The starting design is a 119-residue nanobody, modelled against the E3 ubiquitin-protein ligase ZNRF1 from Protostomia.

The target sequence: MAGVRWRVADRAGSYLCNGLKCPICSKLVLPDDIECHLVMCLTRPRISYNEDVLTEDKGECVICFEDLQQGDTIARLPCLCVYHKPCIDQWFDVNRSCPEHPID

The starting binder: QVQLVESGGGLVQAGGTLKLSCAASGSDDPPFSMAWYRQAPGKQRELVASILSGGTTGYADSVKGRFTISKDNAENTLYLRMNSLKPEDTAVYYCKAGAPVHHLLVHYWGQGTQVTVSS

Co-folded model of the target and the binder:
């Protein structure tokens, strides 16, 4: 291997050999671009969700593995997935999309 | 890819204590969520205890006050301390982890460790 771990192309087709891993989104980024990329990641909006109080028991919250019970404060995502609000908020500290559905 | 290896199971008399370990490897970061499950013969696998990266814990009613889940992020190891063991706790205990892979929460299972509690 010629010191290249894998290639990552941007929209312009650039190679990101020996790139730096973004601690926020995990994408490989050129060293010259990392500062600008980090600012964009820190300011990129998370997907929104509707906060609610669960009116009947549902299945499992796949984040914490605990049941979603009547009276729990929940988040309902645009993809219709439901999680405990504290669980999805912790997930969104380091992720930007639903744990179970890709954005694209 | 996360790999999970359980240890610490064995035979113990009722009222006894065991400490299970689950070593996580194959990732630079600790998993986002971890848990212990158990499966007794002929029964469904059930959640025993869980822990999130922020330290929030949860327990099944049948083990509250007797079992304690904890983790050591420096050693990347999950623990389950089991006190006041009962024959009903006899089961194969499994470690489960949830970790982000390409922005999705992916779940991983260990192979299990047998715990047998005799009268």
């Amino acid at each position: 291997m010629a010191g290249v771990r894998w290639r990552v192309a941007d929209r312009a087709g650039s190679y990101l050999c020996n790139g730096l891993k973004c601690p926020i989104c995990s994408k490989l980024v050129l060293p010259d671009d990392i500062e600008c990329h980090l600012v964009m990641c820190l300011t990129r909006p998370r997907i929104s969700y509707n906060e609610d109080v669960l009116t009947e028991d549902k299945g499992e919250c796949v984040i914490c593995f605990e049941d979603l019970q009547q009276g729990d404060t929940i988040a309902r995502l645009p993809c219709l997935c439901v999680y405990h609000k504290p669980c999805i908020d912790q997930w969104f500290d380091v992720n930007r999309s639903c744990p179970e559905h890709p954005i694209d | 890819q996360v790999q999970l290896v359980e240890s610490g199971g064995g035979l113990v008399q009722a009222g006894g204590t065991l400490k299970l370990s689950c070593a996580a490897s194959g990732s630079d970061d600790p998993p986002f969520s971890m848990a212990w499950y158990r499966q007794a013969p002929g029964k469904q696998r059930e959640l025993v205890a869980s822990i999130l990266s922020g330290g929030t814990t949860g327990y099944a009613d049948s083990v509250k006050g007797r079992f304690t889940i904890s983790k050591d992020n420096a050693e990347n190891t999950l623990y389950l301390r089991m006190n006041s063991l009962k024959p009903e706790d006899t089961a194969v205990y499994y470690c489960k982890a949830g970790a982000p892979v390409h922005h999705l929460l992916v779940h991983y299972w260990g192979q299990g460790t047998q715990v047998t509690v005799s009268s």

Numbering runs sequentially along each chain, with no antibody scheme. The binder's CDR1 lies against the target's I63, F65, Q90 and W91, its CDR2 meets C64 and E66, and its CDR3 stretches from V62 to the loop around P99. Every structure and binding outcome here is computed, and none is measured. Each variant is built on, and compared with, the incumbent, the best design so far.

The binder's P100, in CDR3, rests against the target's W91. What happens to predicted binding with P100I? It probably improves, and this variant becomes the incumbent. Isoleucine touches the same tryptophan, so the contacts don't explain the gain, though a branched hydrocarbon may cover the ring better.

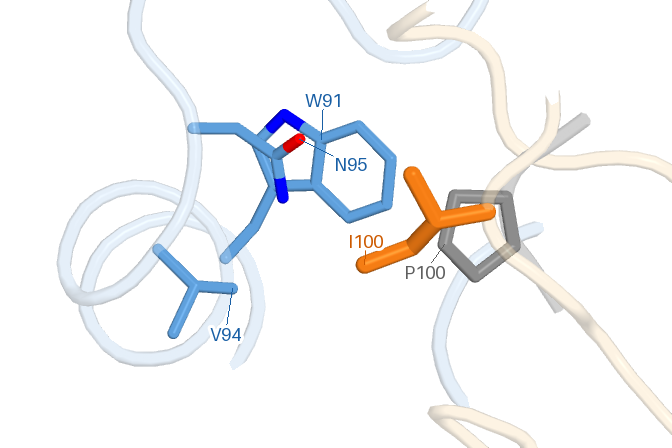
P100I near the target's W91, V94 and N95, with the old side chain gray, the new one orange and target residues blue. Only one of the repeated predictions is pictured each time, with dashes for its possible hydrogen bonds; the text follows the consensus of the predictions, so the two can differ.

The binder's D29 pairs with the target's R7, S33 hydrogen-bonds to I63's backbone, T56 bonds to Q90, and L104 touches E100 and H101. Were it to carry D29E/S33Y/T56R/L104V, how would it fare? Likely far worse, with no reliable placement on the target. Tyrosine may be too bulky for serine's spot, but no swap is isolated.

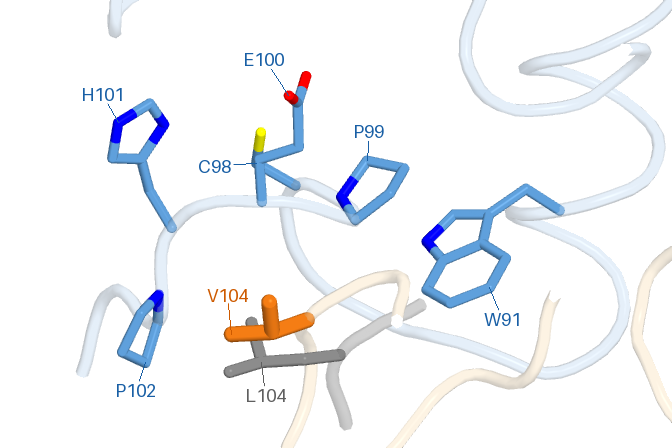
L104V, overlaid on the earlier pose, near the target's E100, H101 and P102.

On the binder, D28 has no lasting contact, F32 lies against the target's I63, Q90, W91 and V94, A35 touches F65, and H107 bonds to V62's backbone. Which way does predicted binding move for D28N/F32L/A35R/H107F? Sharply downward, leaving the complex uncertain. Plausible causes include crowding F65 with arginine and losing histidine's hydrogen bond.

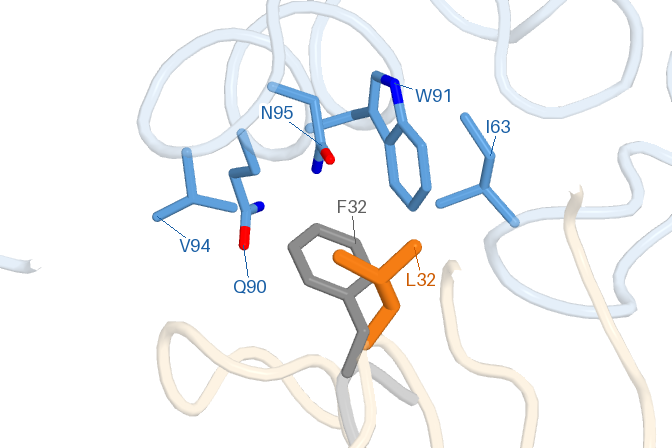
F32L, overlaid on the earlier pose, near the target's I63, Q90, W91 and V94.

The binder's S50, in CDR2, hydrogen-bonds to the target's E66, while K96, in CDR3, forms a salt bridge with E60 and touches F65. How does S50N/K96R compare in predicted affinity? It outperforms the incumbent and replaces it. N50 holds E66 and also reaches C64's backbone, while R96 keeps lysine's partners. Either the longer amide or arginine's broader charged tip could be responsible.

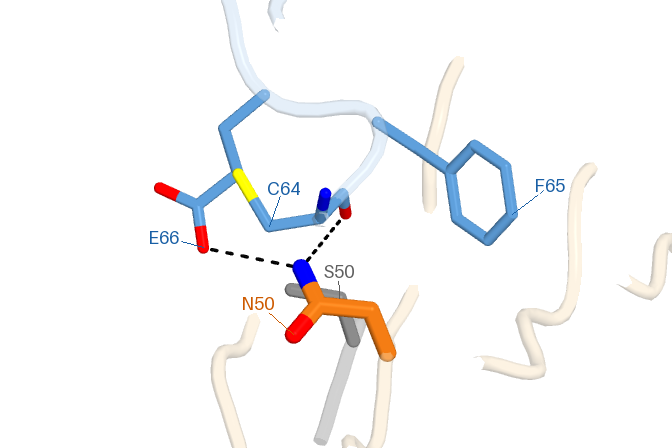
S50N near the target's C64, F65 and E66.

The binder's G54, in CDR2, only grazes the target's Q90. What does G54T do to predicted binding? It probably stays level, so the incumbent remains. Threonine hydrogen-bonds to Q90 and rests against it, but the binder's L52 loses its own contact there, and the two effects may cancel.

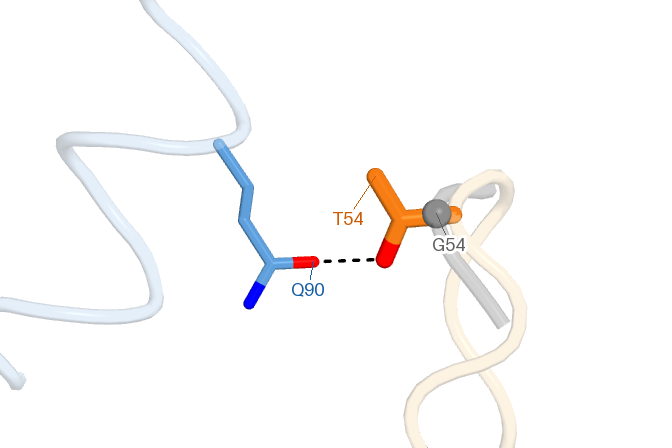
G54T beside the target's Q90.

The binder's M34 and G54 brush the target's F65 and Q90 respectively, G55 has no regular partner, and L104 lies against E100 and H101. How would M34E/G54N/G55D/L104R fare? Likely worse than the incumbent. The binder's N54 and S53 gain hydrogen bonds to Q90, but T56 loses its own and L52 leaves I63. R104 shifts to the target's P102. The new polar contacts apparently fail to repay what is lost.

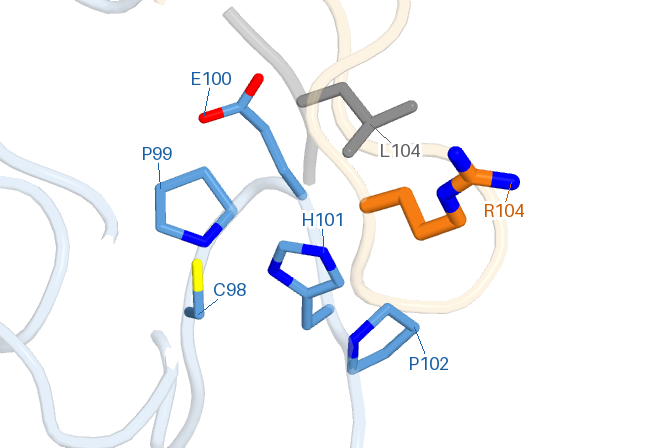
L104R near the target's E100, H101 and P102.

The binder's L105 nestles among the target's V62, I63, W91 and P99, bonding backbone to backbone with P99. Nearby, I100 touches W91 and H107 holds V62, while M34 skims F65. In which direction does M34G/I100T/L105R/H107I take predicted binding? Steeply downward, with no trustworthy docking. A charge in the nonpolar site around 105 is one suspect among several.

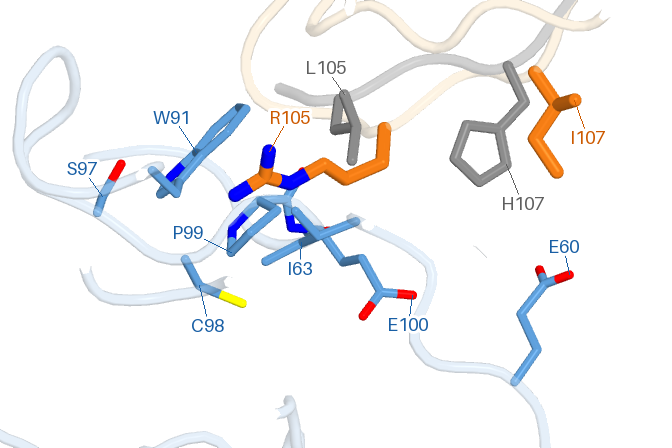
L105R and H107I, overlaid on the earlier pose, near the target's E60, I63, W91 and P99.

The binder's F32 covers the target's I63, Q90, W91 and V94, and G98, in CDR3, sits just at the edge of F65. How does the predicted affinity of F32I/G98T compare? It falls far short, and the model cannot settle on a complex. Isoleucine may fill the ring's space poorly, or position 98 may lack room for threonine.

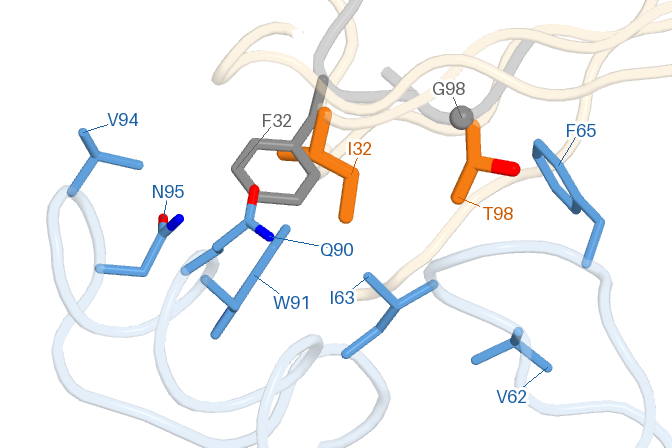
F32I and G98T, overlaid on the earlier pose, near the target's I63, F65 and W91.

The binder's F32 and I100 both meet the target's W91, while S33 and A35 touch F65. What becomes of predicted binding with F32W/S33T/A35M/I100M? It probably deteriorates greatly, as no dependable arrangement emerges. All the CDR1 swaps add bulk, which suggests crowding without identifying a culprit.

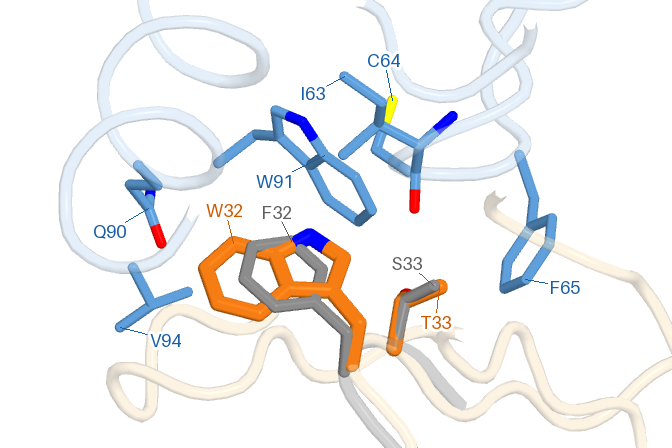
F32W and S33T, overlaid on the earlier pose, near the target's I63, F65 and W91.

The binder's R96 pairs with the target's E60 and leans on F65. Were it changed by R96Y, how would the design fare? Likely far worse, with its position on the target in doubt. This lone swap suggests that the positive charge matters, since tyrosine could lie against F65 but cannot form the salt bridge.

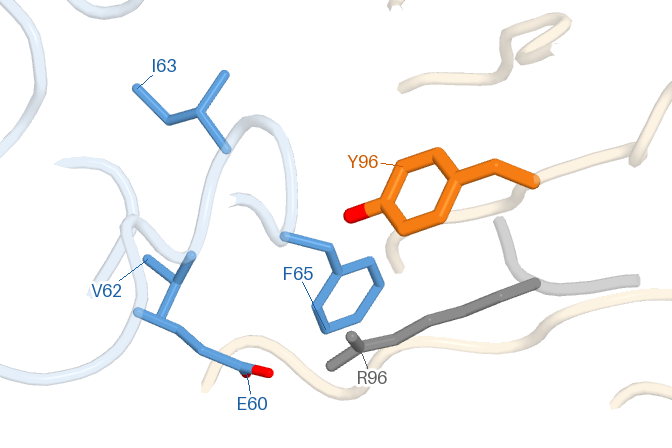
R96Y near the target's E60, V62 and F65.

The binder's G58 and G98 lightly touch the target's E66 and F65 respectively, while I100 and L105 lie against W91. Which way does G58D/G98P/I100M/L105Q shift predicted binding? Far downward, without a credible bound structure. Aspartate may repel E66, proline may distort CDR3, and glutamine brings polarity to a greasy site.

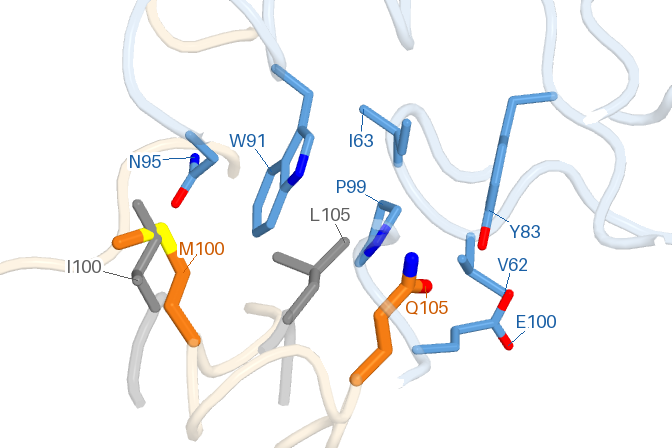
L105Q and I100M, overlaid on the earlier pose, near the target's V62, W91 and P99.

The binder's F32 and L105 share the target's I63 and W91, G58 grazes E66, and H103 touches the target's I103. How does F32L/G58L/H103M/L105V compare in expected affinity? It falls well below the incumbent and cannot be placed with confidence. Shrinking both 32 and 105 may leave gaps around W91, although the other swaps could contribute.

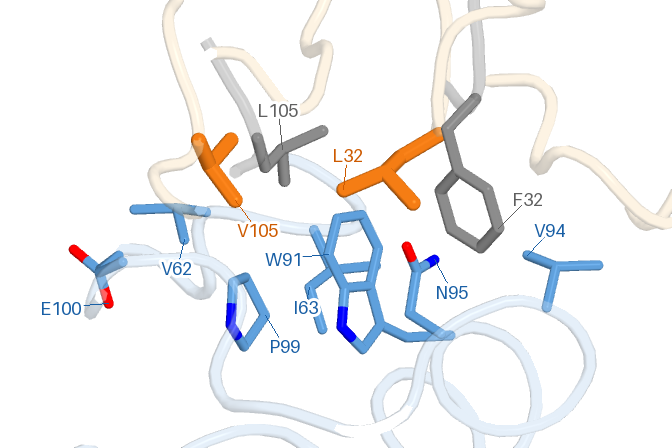
L105V and F32L, overlaid on the earlier pose, near the target's I63, W91 and P99.

The binder's D28 has no settled partner, M34 brushes the target's F65, A35 rests on it, and L105 meets V62, I63, W91 and P99. What happens to predicted binding with D28S/M34L/A35G/L105I? It probably improves, and these swaps all enter the incumbent. S28 grazes the target's K21, while L34 and G35 only skim F65. I105 gives up I63 but keeps the other partners and the backbone bond, and L52 leaves Q90. These contacts offer no clear explanation for the gain.

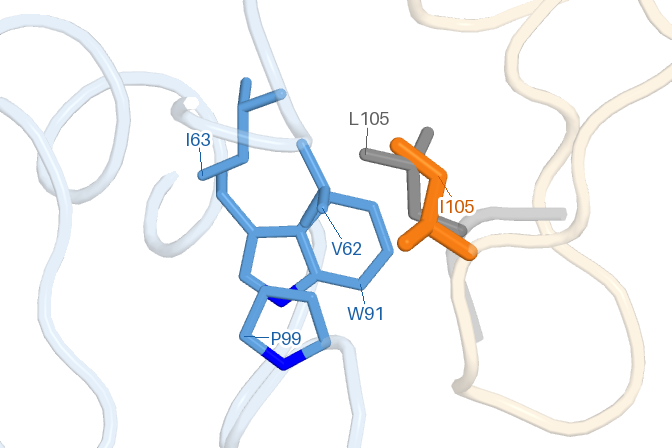
L105I near the target's V62, I63, W91 and P99.

The binder's L52, in CDR2, sits against the target's I63 and C64. How would L52W fare? Likely worse than the incumbent. Tryptophan keeps C64 and reaches P86, C87 and Q90, but leaves I63, and the binder's H107 loses its bond to V62's backbone. The large ring may nudge the whole binder out of register.

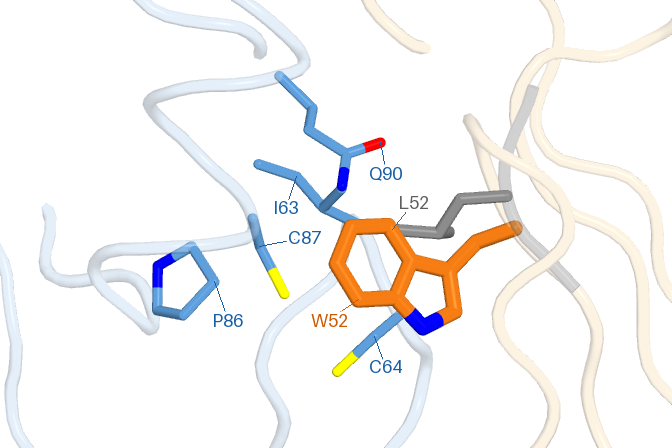
L52W near the target's I63, C64, P86, C87 and Q90.

The binder's N50 now hydrogen-bonds only to the target's E66. In which direction does N50G move predicted binding? Strongly downward, with no convincing complex. Serine and asparagine can both donate a side-chain hydrogen bond to E66 and glycine cannot, which probably accounts for the drop.

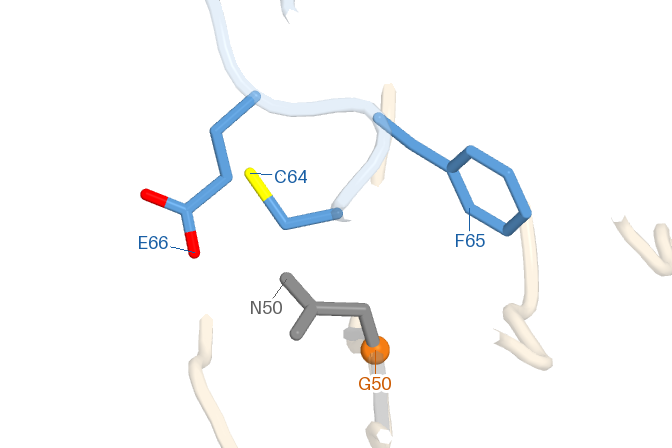
N50G, overlaid on the earlier pose, near the target's C64, F65 and E66.

The binder's F32 spans the target's I63, Q90, W91 and V94, while S33 bonds to I63's backbone and touches F65. How does F32Q/S33Y compare in predicted affinity? It trails far behind, its docking unresolved. Glutamine removes a hydrophobic ring and tyrosine probably overfills a tight spot, and either could be enough.

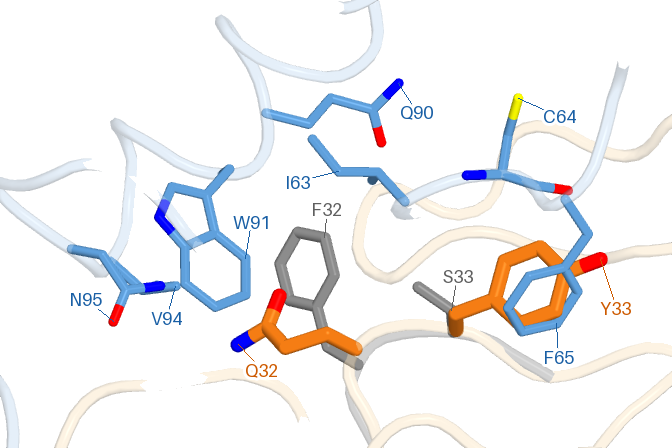
F32Q and S33Y, overlaid on the earlier pose, near the target's I63, F65 and W91.

The binder's S33, T56, R96 and I105 make polar links to the target's I63, Q90, E60 and P99 respectively. What does S33A/T56G/R96N/I105P do to predicted binding? It probably deteriorates severely, and no reliable complex forms in the model. Each swap removes a group needed for its link, including the backbone NH that proline lacks, so the damage may be cumulative.

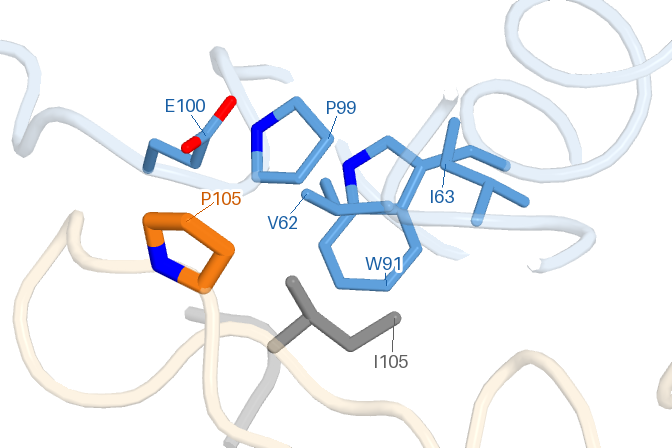
I105P, overlaid on the earlier pose, near the target's V62, W91 and P99.

The best design overall carries D28S/M34L/A35G/S50N/K96R/P100I/L105I. It is predicted to bind far better than the start, with a confidently modelled interface.

Its sequence: QVQLVESGGGLVQAGGTLKLSCAASGSSDPPFSLGWYRQAPGKQRELVANILSGGTTGYADSVKGRFTISKDNAENTLYLRMNSLKPEDTAVYYCRAGAIVHHLIVHYWGQGTQVTVSS

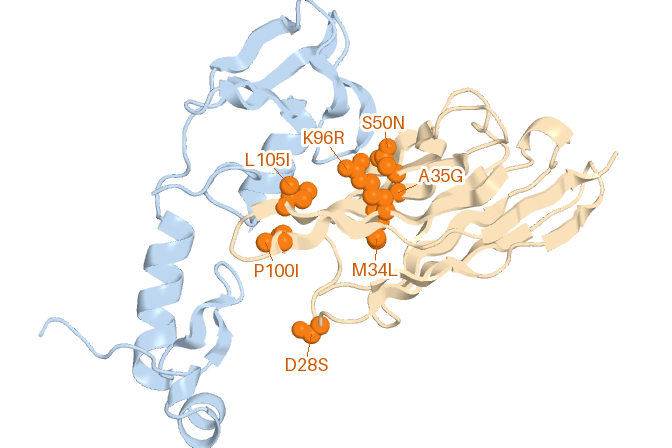
The final complex, with the target pale blue, the binder pale orange and side chains that differ from the start as orange spheres.

The predictions favor a binder that covers the target's V62, I63, F65 and W91 with snug hydrophobic side chains: phenylalanine at 32, leucine at 52, isoleucine at 100, and isoleucine or leucine at 105, with framework Y37 and L47 against F65. Around this patch they favor a positive charge at 96 for the target's E60 and a hydrogen-bond donor at 50 for E66. The binder's S33, H107 and residue 105 also hold the target's backbone at I63, V62 and P99.

Single swaps give the clearest warnings, against tyrosine at 96, glycine at 50 and tryptophan at 52, while an added bond to the target's Q90 from 54 brings no predicted gain. Replacing F32, enlarging 33 or 35, and putting a polar residue or proline at 105 also look best avoided, though that evidence comes only from combined swaps.